Mutations in a minibinder against bacteriophage Gp15 protein

The target is bacteriophage Gp15 protein from Eubacteriales, possibly a single domain of it. Its binding site spans several helices and loops, mixing hydrophobic patches with charged side chains. All structures and outcomes here are computed predictions about the interface, not measurements.

Target sequence: MIGILPTGLDIGGISYPIETDYRNILVFLAACNDPDFTAAEKLEILMKRLYRDGFYEIPQEHMEEAILRAKWFVDCGQEDDDKKPARKVMDWEQDEPILFPAINKVAGMETRAVPYIHWWTFSGYFMEIEEGTFSTVLGIRQKKAKGKKLEKWEQEFYRNNKKLCDVKRRYTEEEQAEIEYWNKLLG

The 63-residue starting binder, which is the first lead: MKKKSKQEKLKDLEKGYEAGKLDPKISKALEEWLEEFPDLKDEGENFLERIRIGGILFNRKFK

The two are predicted to dock like this:
């Protein structure tokens, strides 16, 4: 319905209420950055955060539909383009310090200080982000991911802000233990 | 150095929201459901990979 944000999902003819605050979705997005979570664990995080108690009431024969409806909600009701960057271009945890000032400028408020913002509303703020530090960082990452040349001003920005622009590597627990083991032996 | 459990990592990510704990029975059930439904598994893995690389909103804004 025009002008109505979804607060429930229809699954097998039953309407399930969902938790629509953007912070619930950001938890899921951040969990997807963690290489120690399996695909099943990432989906569990999404399904439990979104459907809450209703998750346990979804019949097993409707679980496929429930997962697809959750994906639809995370995608803001749109089918995504199959195209993806060749490399990781955004990290919701790393980029928080430059993302939220940009979001807050669009929203006209501190979005982290209010009790509720619907995920689709928050996503709209993201889509309306104007020129600034966040846009510059993402633009540089996208050019590097595509193998395109940076403009001179972007090269200078990158040199002065390398840690901000480079997406940090995230290691599994096993990988981290190996790194720490070898560091102790060689140190 | 003490390593964080998966539950501790999830708690940190939630930043004041009450978290549901990961339940190995549910995680295994979801894994089994994905294996029983190959189309769902393929779609789910593509979705999660798109999120991992930062493509959820990025492709719409910075195409």
């Amino acid at each position: 319905m025009i002008g109505i944000l979804p607060t429930g999902l229809d699954i097998g003819g039953i309407s399930y209420p969902i938790e629509t605050d953007y912070r619930n979705i950001l938890v899921f997005l951040a969990a997807c950055n963690d290489p120690d979570f399996t695909a099943a664990e990432k989906l569990e995080i999404l399904m439990k955060r979104l459907y809450r108690d209703g998750f346990y009431e979804i019949p097993q024969e409707h679980m496929e539909e429930a997962i697809l409806r959750a994906k639809w909600f995370v995608d803001c009701g749109q089918e995504d383009d199959d195209k993806k960057p060749a490399r990781k271009v955004m990290d919701w945890e790393q980029d928080e310090p430059i993302l939220f000032p940009a979001i807050n400028k669009v929203a006209g408020m501190e979005t982290r200080a209010v009790p509720y913002i619907h995920w689709w509303t928050f996503s709209g703020y993201f889509m309306e982000i104007e020129e600034g530090t966040f846009s510059t960082v993402l633009g540089i990452r996208q050019k590097k991911a595509k193998g395109k040349k940076l403009e001179k001003w972007e090269q200078e920005f990158y040199r002065n802000n390398k840690k901000l622009c480079d997406v940090k590597r995230r290691y599994t627990e096993e990988e981290q233990a190996e790194i720490e083991y070898w560091n102790k032996l060689l140190g | 150095m003490k390593k964080k459990s998966k539950q501790e990592k999830l708690k940190d990510l939630e930043k004041g929201y009450e978290a549901g704990k990961l339940d190995p029975k549910i995680s295994k059930a979801l894994e089994e459901w994905l294996e029983e439904f190959p189309d769902l598994k393929d779609e789910g893995e593509n979705f999660l990979e798109r999120i991992r690389i930062g493509g959820i909103l990025f492709n719409r804004k910075f195409k």

Each trial mutates the current lead and is compared with it. Briefly, what is the predicted effect on binding of p.Ser27Tyr, at a helix 2 serine that hydrogen-bonds to target Glu44? It impairs it. The variant cannot be placed reliably on the target, perhaps because the ring is too bulky for this position.

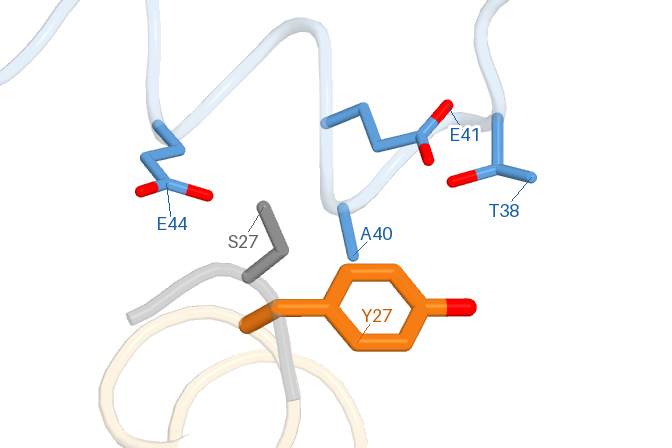
Binder p.Ser27Tyr, with the old side chain gray and the new one orange, near target Ala40, Glu41 and Glu44 in blue. The close-ups each come from a single predicted structure, whose polar contacts are dashed; the text goes by what most predictions agree on, which may be fewer bonds.

What does p.Lys9Met + p.Phe47Asn do to predicted affinity, when Lys9 in helix 1 pairs with target Asp34 and Asp36, and Phe47 in helix 3 rests against target Phe28, Lys71 and Val74? It reduces it. No dependable bound arrangement emerges, and the lost charge, the lost ring or both could be responsible.

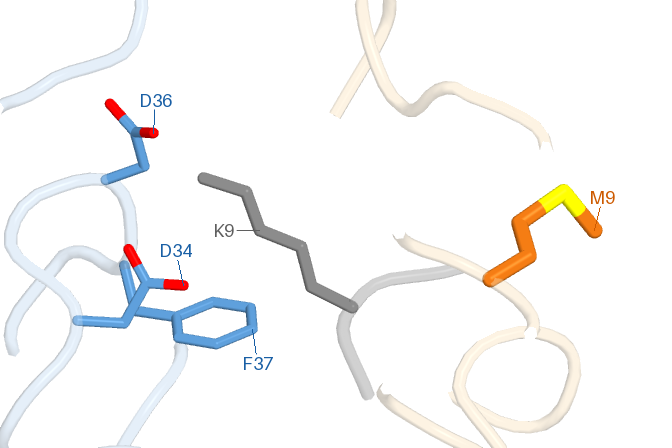
Binder p.Lys9Met, overlaid on the earlier pose, near target Asp34, Asp36 and Phe37.

Is p.Lys21Pro, at a loop residue whose backbone hydrogen-bonds to target Lys48, likely to harm binding? No, it is predicted to help, and it joins the current lead. The bond survives, while binder Glu18 and Ala19 gain contacts with target Arg52 and Arg49, respectively, and binder Glu14 and Lys15 give up contacts. Proline may stiffen the loop in a useful shape.

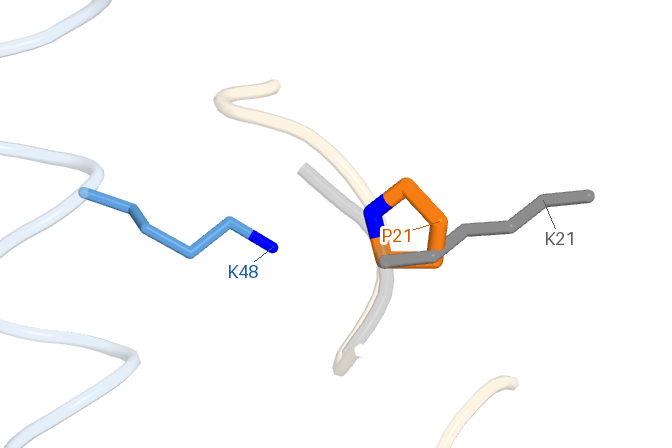
Binder p.Lys21Pro beside target Lys48.

Does p.Ser27Thr, at the serine bonded to target Glu44, push predicted affinity up or down? Neither, it seems, so serine stays. Threonine preserves the hydrogen bonding and also touches target Glu41, suggesting that either small hydroxyl side chain suits this position.

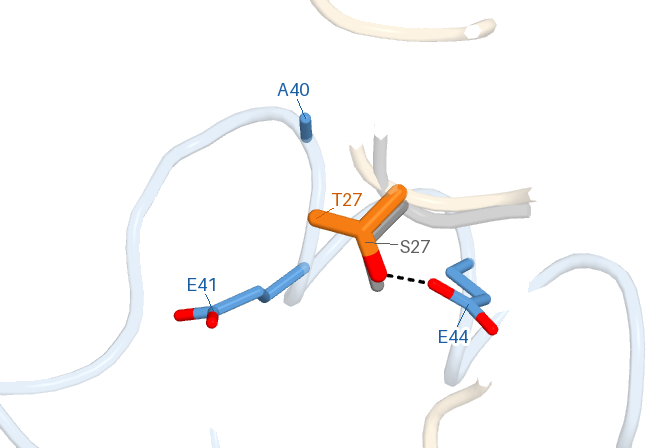
Binder p.Ser27Thr with target Ala40, Glu41 and Glu44.

Binder loop residue Leu22 lies against target Phe37, Glu41, Glu44 and Ile45, while Phe58 in helix 4 meets target Val89, Leu138 and Gln142. How does p.Leu22Tyr + p.Phe58Val affect modelled binding? Before that trial comes another, p.Lys9Arg, at the lysine paired with target Asp34 and Asp36: what is its predicted effect? It improves binding and is carried forward. Arginine keeps those salt bridges, and in later models also reaches target Glu173. Its broad, charged tip probably fits this acidic cluster better.

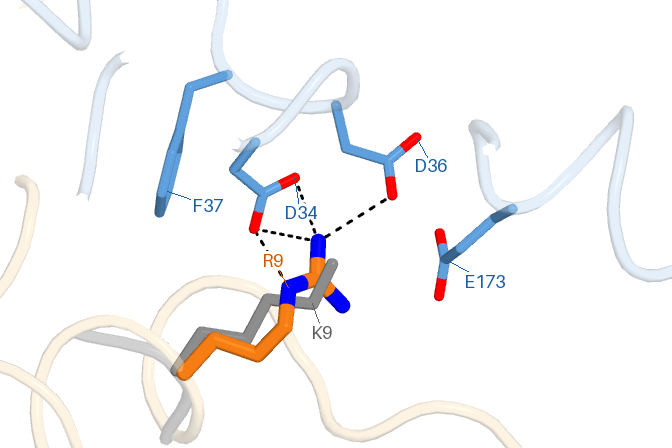
Binder p.Lys9Arg with target Asp34, Asp36, Phe37 and Glu173.

What, then, does p.Leu22Tyr + p.Phe58Val do to predicted affinity at those hydrophobic contacts? It reduces it greatly. Tyr22 hydrogen-bonds to target Glu41 but leaves Phe37 and Ile45, while Val58 trades target Val89 and Gln142 for Met90 and Phe126. Poorer packing is plausible at either site, but the effects cannot be separated.

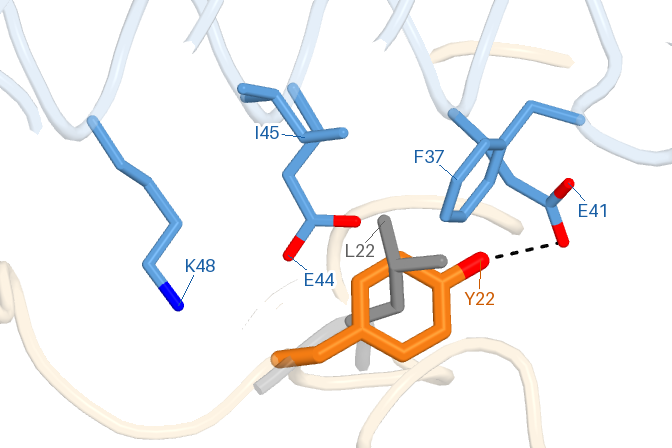
Binder p.Leu22Tyr with target Phe37, Glu41, Glu44 and Ile45.

Is p.Leu48Glu, at a helix 3 leucine nestled among target Phe28, Ala39, Lys42 and Leu43, likely to harm binding? Yes, the predicted harm is large. The binder shifts, and Glu48 forms a salt bridge with target Lys88 while touching Leu29 and Cys32. The original, largely hydrophobic pocket probably cannot accommodate a carboxylate.

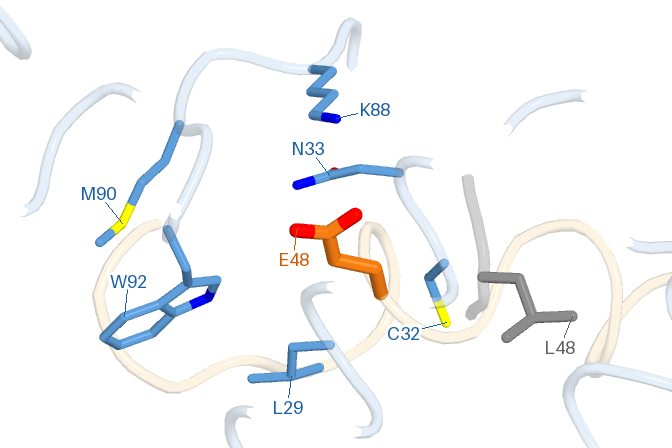
Binder p.Leu48Glu, with the old binder overlaid on the new pose, near target Leu29, Cys32 and Lys88.

In the binder, Trp33 of helix 2 touches target Gln60, Met63 and Ile67, and Lys61 of helix 4 touches target Phe126 and bonds to the backbone of Met127 and Ile129. Does p.Trp33Phe + p.Lys61Arg push predicted affinity up or down? Up, and both mutations enter the current lead. Phe33 sits against target Met63, Glu64 and Ile67, while Arg61 keeps the backbone bonds with less packing. The smaller ring may fit better, though this trial alone cannot assign credit.

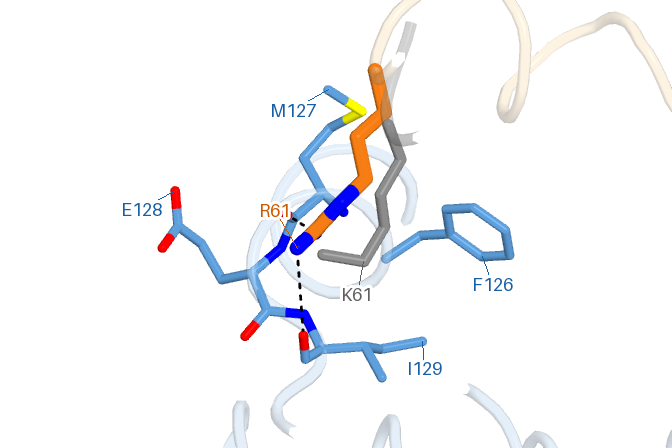
Binder p.Lys61Arg with target Phe126, Met127, Glu128 and Ile129.

Briefly, how does p.Glu49Leu, at a helix 3 residue with no stable target partner, affect modelled binding? It impairs it severely. Leu49 finds target Trp92, the binder moves, and its Phe47 loses target Phe28 and Lys71. The added hydrophobic surface may encourage a poorer arrangement.

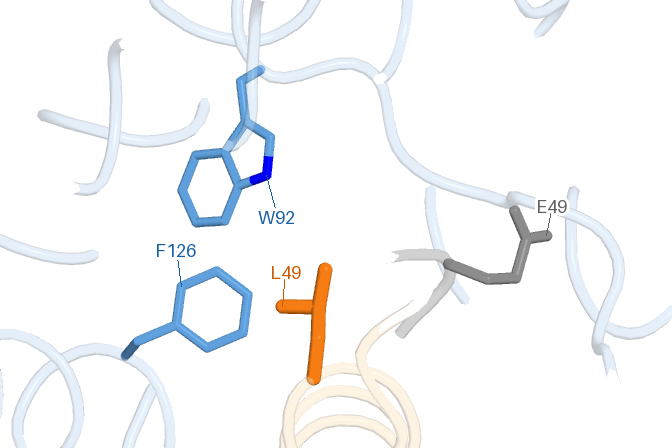
Binder p.Glu49Leu, with the old binder overlaid on the new pose, near target Trp92 and Phe126.

What does p.Arg9Thr + p.Phe58Leu do to predicted affinity, given that Arg9 pairs with target Asp34, Asp36 and Glu173, and Phe58 meets target Val89, Leu138 and Gln142? It reduces it sharply. Thr9 touches target Phe37 but forms no salt bridge, and Leu58 has no lasting contact. Either loss could matter.

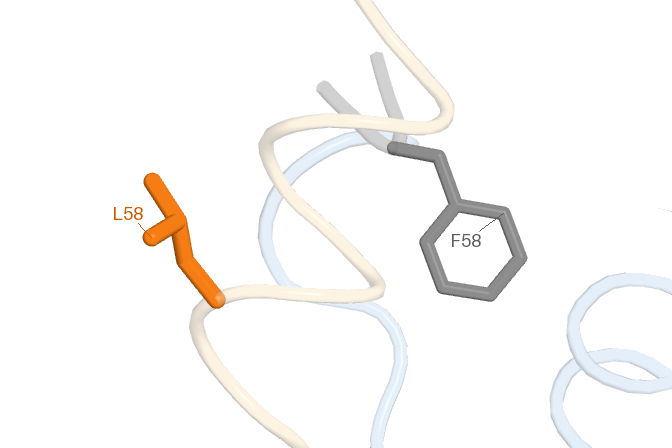
Binder p.Phe58Leu, with the old binder overlaid on the new pose and no target residue near enough to draw.

Is p.Arg9Asn, at the arginine in that same acidic cluster, likely to harm binding? Yes, the prediction is far worse. Asn9 manages only a hydrogen bond to target Asp34. This lone mutation supports the idea that the position needs positive charge and reach.

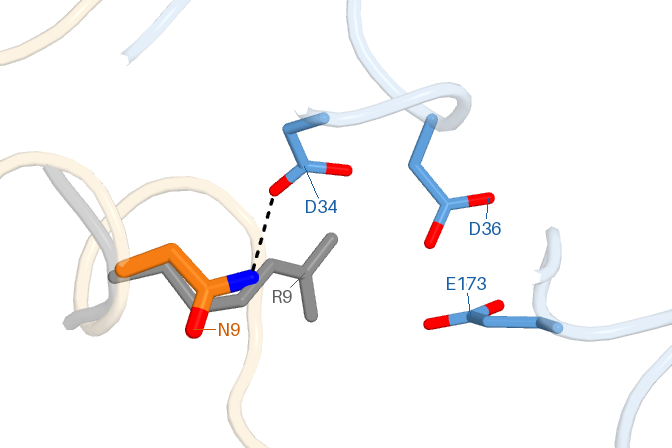
Binder p.Arg9Asn with target Asp34, Asp36 and Glu173.

Does p.Arg61Lys, at the arginine bonded to the target backbone at Met127 and Ile129, move predicted affinity up or down? Neither, apparently, so arginine stays. Lysine makes the same bonds and regains packing against target Phe126 and Ile129. Since this reversal changes little, p.Trp33Phe probably supplies the earlier paired gain.

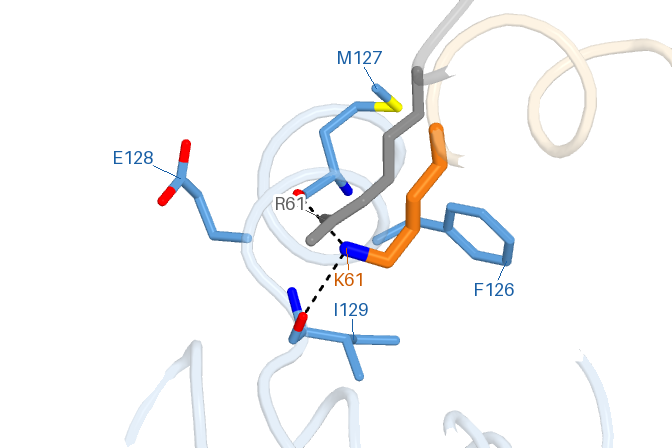
Binder p.Arg61Lys with target Phe126, Met127, Glu128 and Ile129.

Binder Lys6 in helix 1 pairs with target Glu41, touches Phe37 and bonds to the Asp36 backbone, while binder Ile26 in helix 2 lies against target Glu44 and Phe55. How does p.Lys6His + p.Ile26Pro affect modelled binding? It impairs it greatly. His6 touches target Glu41 and Ile45 without the old polar bonds, and Pro26 only grazes target Glu44. Lost charge, lost packing or a disturbed helix could each contribute.

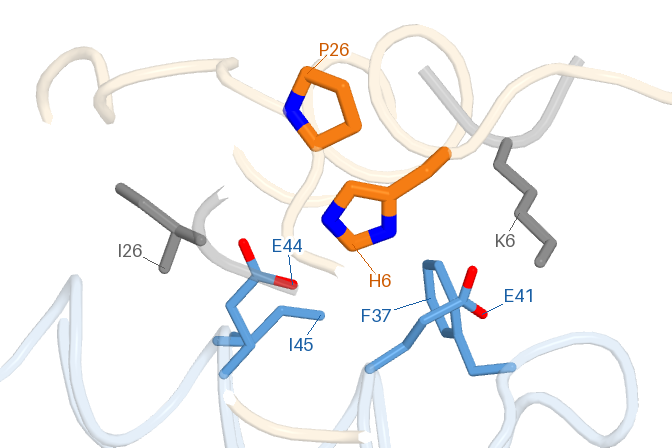
Binder p.Lys6His + p.Ile26Pro, with the old binder overlaid on the new pose, near target Phe37, Glu41, Glu44 and Ile45.

What does p.Lys6Tyr + p.Glu43Asn do to predicted affinity, when Lys6 pairs with target Glu41, and Glu43 in helix 3 pairs with target Lys71 and touches Leu68? It lowers it steeply. The binder's placement becomes uncertain, so new contacts cannot be read. Each mutation removes a salt-bridging charge, and either may be costly.

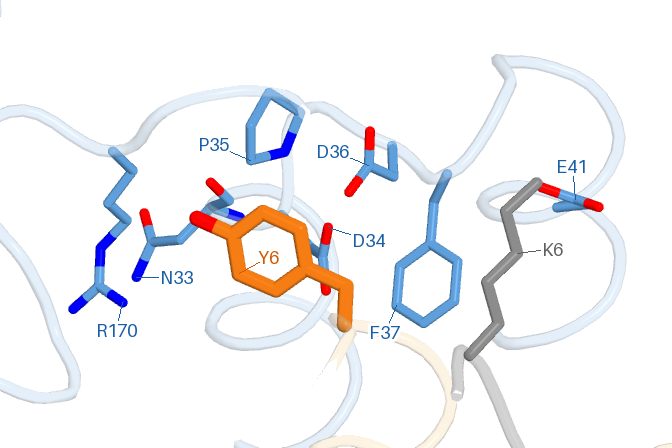
Binder p.Lys6Tyr, overlaid on the earlier pose, near target Asp36, Phe37 and Glu41.

Is p.Lys6Arg, at the lysine touching target Asp36, Phe37 and Glu41, likely to harm binding? Yes, it is predicted to. Arginine retains the salt bridge and the bond to the backbone, losing only the packing against Glu41. The contacts explain little, though lysine's slimmer tip may fit better.

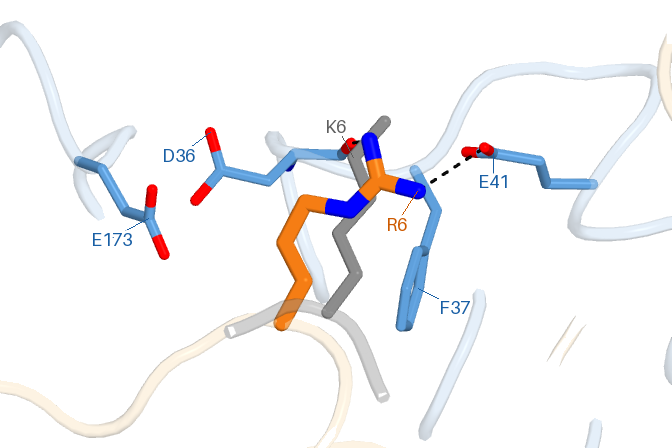
Binder p.Lys6Arg with target Asp36, Phe37, Glu41 and Glu173.

Binder Arg50 in helix 3 pairs with target Asp75 and Asp82, close to the positive target Lys71. Which way does p.Arg50Tyr push predicted affinity? Far down. Tyrosine hydrogen-bonds to target Asp81, but the salt bridges vanish and binder Ile51 and Ile53 lose some packing. Arginine's attraction to the acids apparently outweighs any repulsion from the lysine.

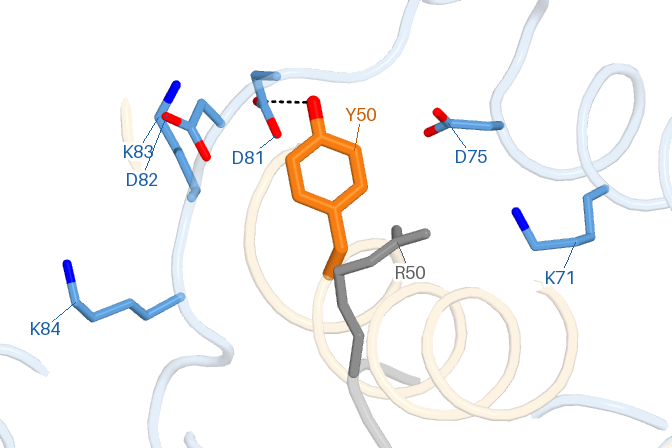
Binder p.Arg50Tyr with target Lys71, Asp75, Asp81 and Asp82.

Briefly, how does p.Glu43Asp, at the glutamate contacting target Leu68 and Lys71, affect modelled binding? It impairs it severely. Asp43 finds no stable partner, the binder shifts, and its Leu48 loses much of its pocket. The charge is unchanged, so the shorter side chain probably lacks the necessary reach.

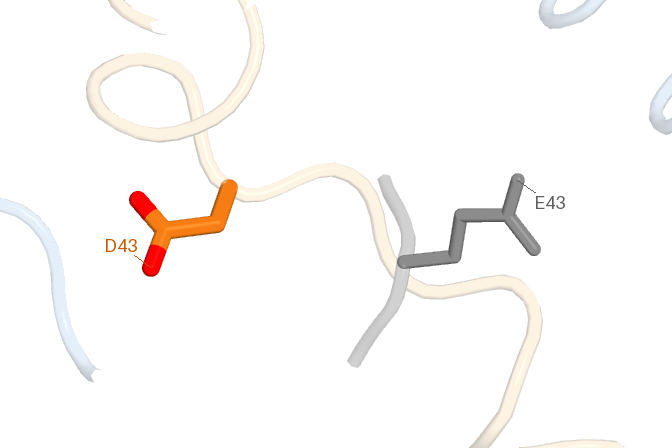
Binder p.Glu43Asp, with the old binder overlaid on the new pose and no target residue near enough to draw.

What does p.Tyr17Trp do to predicted affinity, at a loop tyrosine that hydrogen-bonds to target Arg23 and, through its backbone, Arg49? It leaves it about the same, so tyrosine stays. Trp17 keeps the backbone bond and lies against target Asp21 and Arg23, perhaps offsetting the lost side-chain bond.

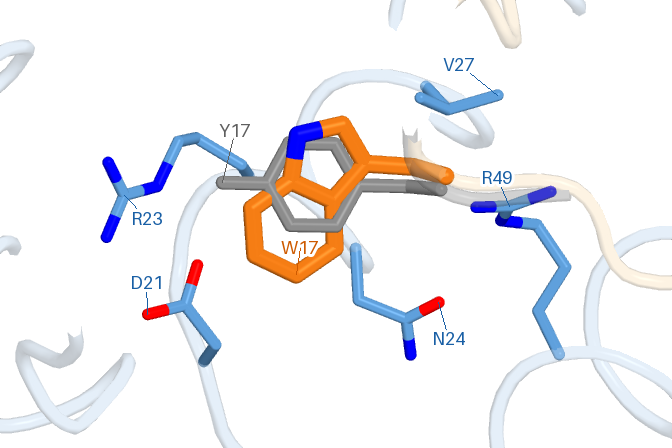
Binder p.Tyr17Trp with target Asp21, Arg23 and Arg49.

The best design overall carries p.Lys9Arg + p.Lys21Pro + p.Trp33Phe + p.Lys61Arg. It is predicted to bind far better than the start, with a confidently modelled interface.

Final sequence: MKKKSKQERLKDLEKGYEAGPLDPKISKALEEFLEEFPDLKDEGENFLERIRIGGILFNRRFK

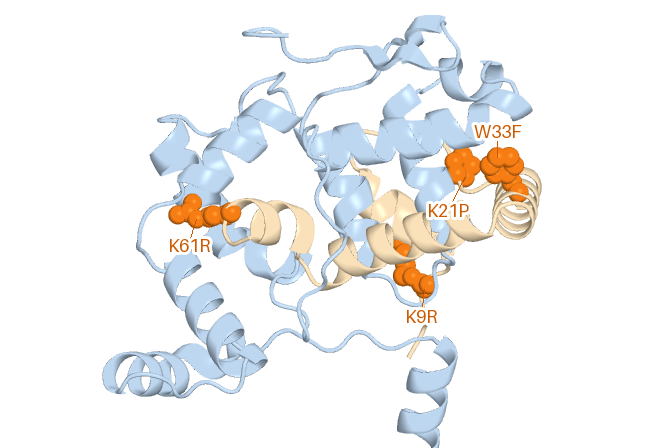
The final complex, with the target pale blue, the binder pale orange and side chains that differ from the start as orange spheres.

Against this target, the predictions favor long charged side chains on the binder: lysine at 6 for target Glu41, arginine at 9 for the Asp34 cluster, glutamate at 43 for Lys71 and arginine at 50 for Asp75 and Asp82. They also favor proline at 21 and phenylalanine at 33, and accept serine or threonine at 27, tyrosine or tryptophan at 17, and lysine or arginine at 61. Binder Leu48 supplies hydrophobic packing, as do Leu22, Ile26, Phe47 and Phe58, though these others are tested only in paired mutations. The models argue against shortening or neutralizing the key charges, or placing a bulky ring at 27, an acid at 48 or leucine at 49.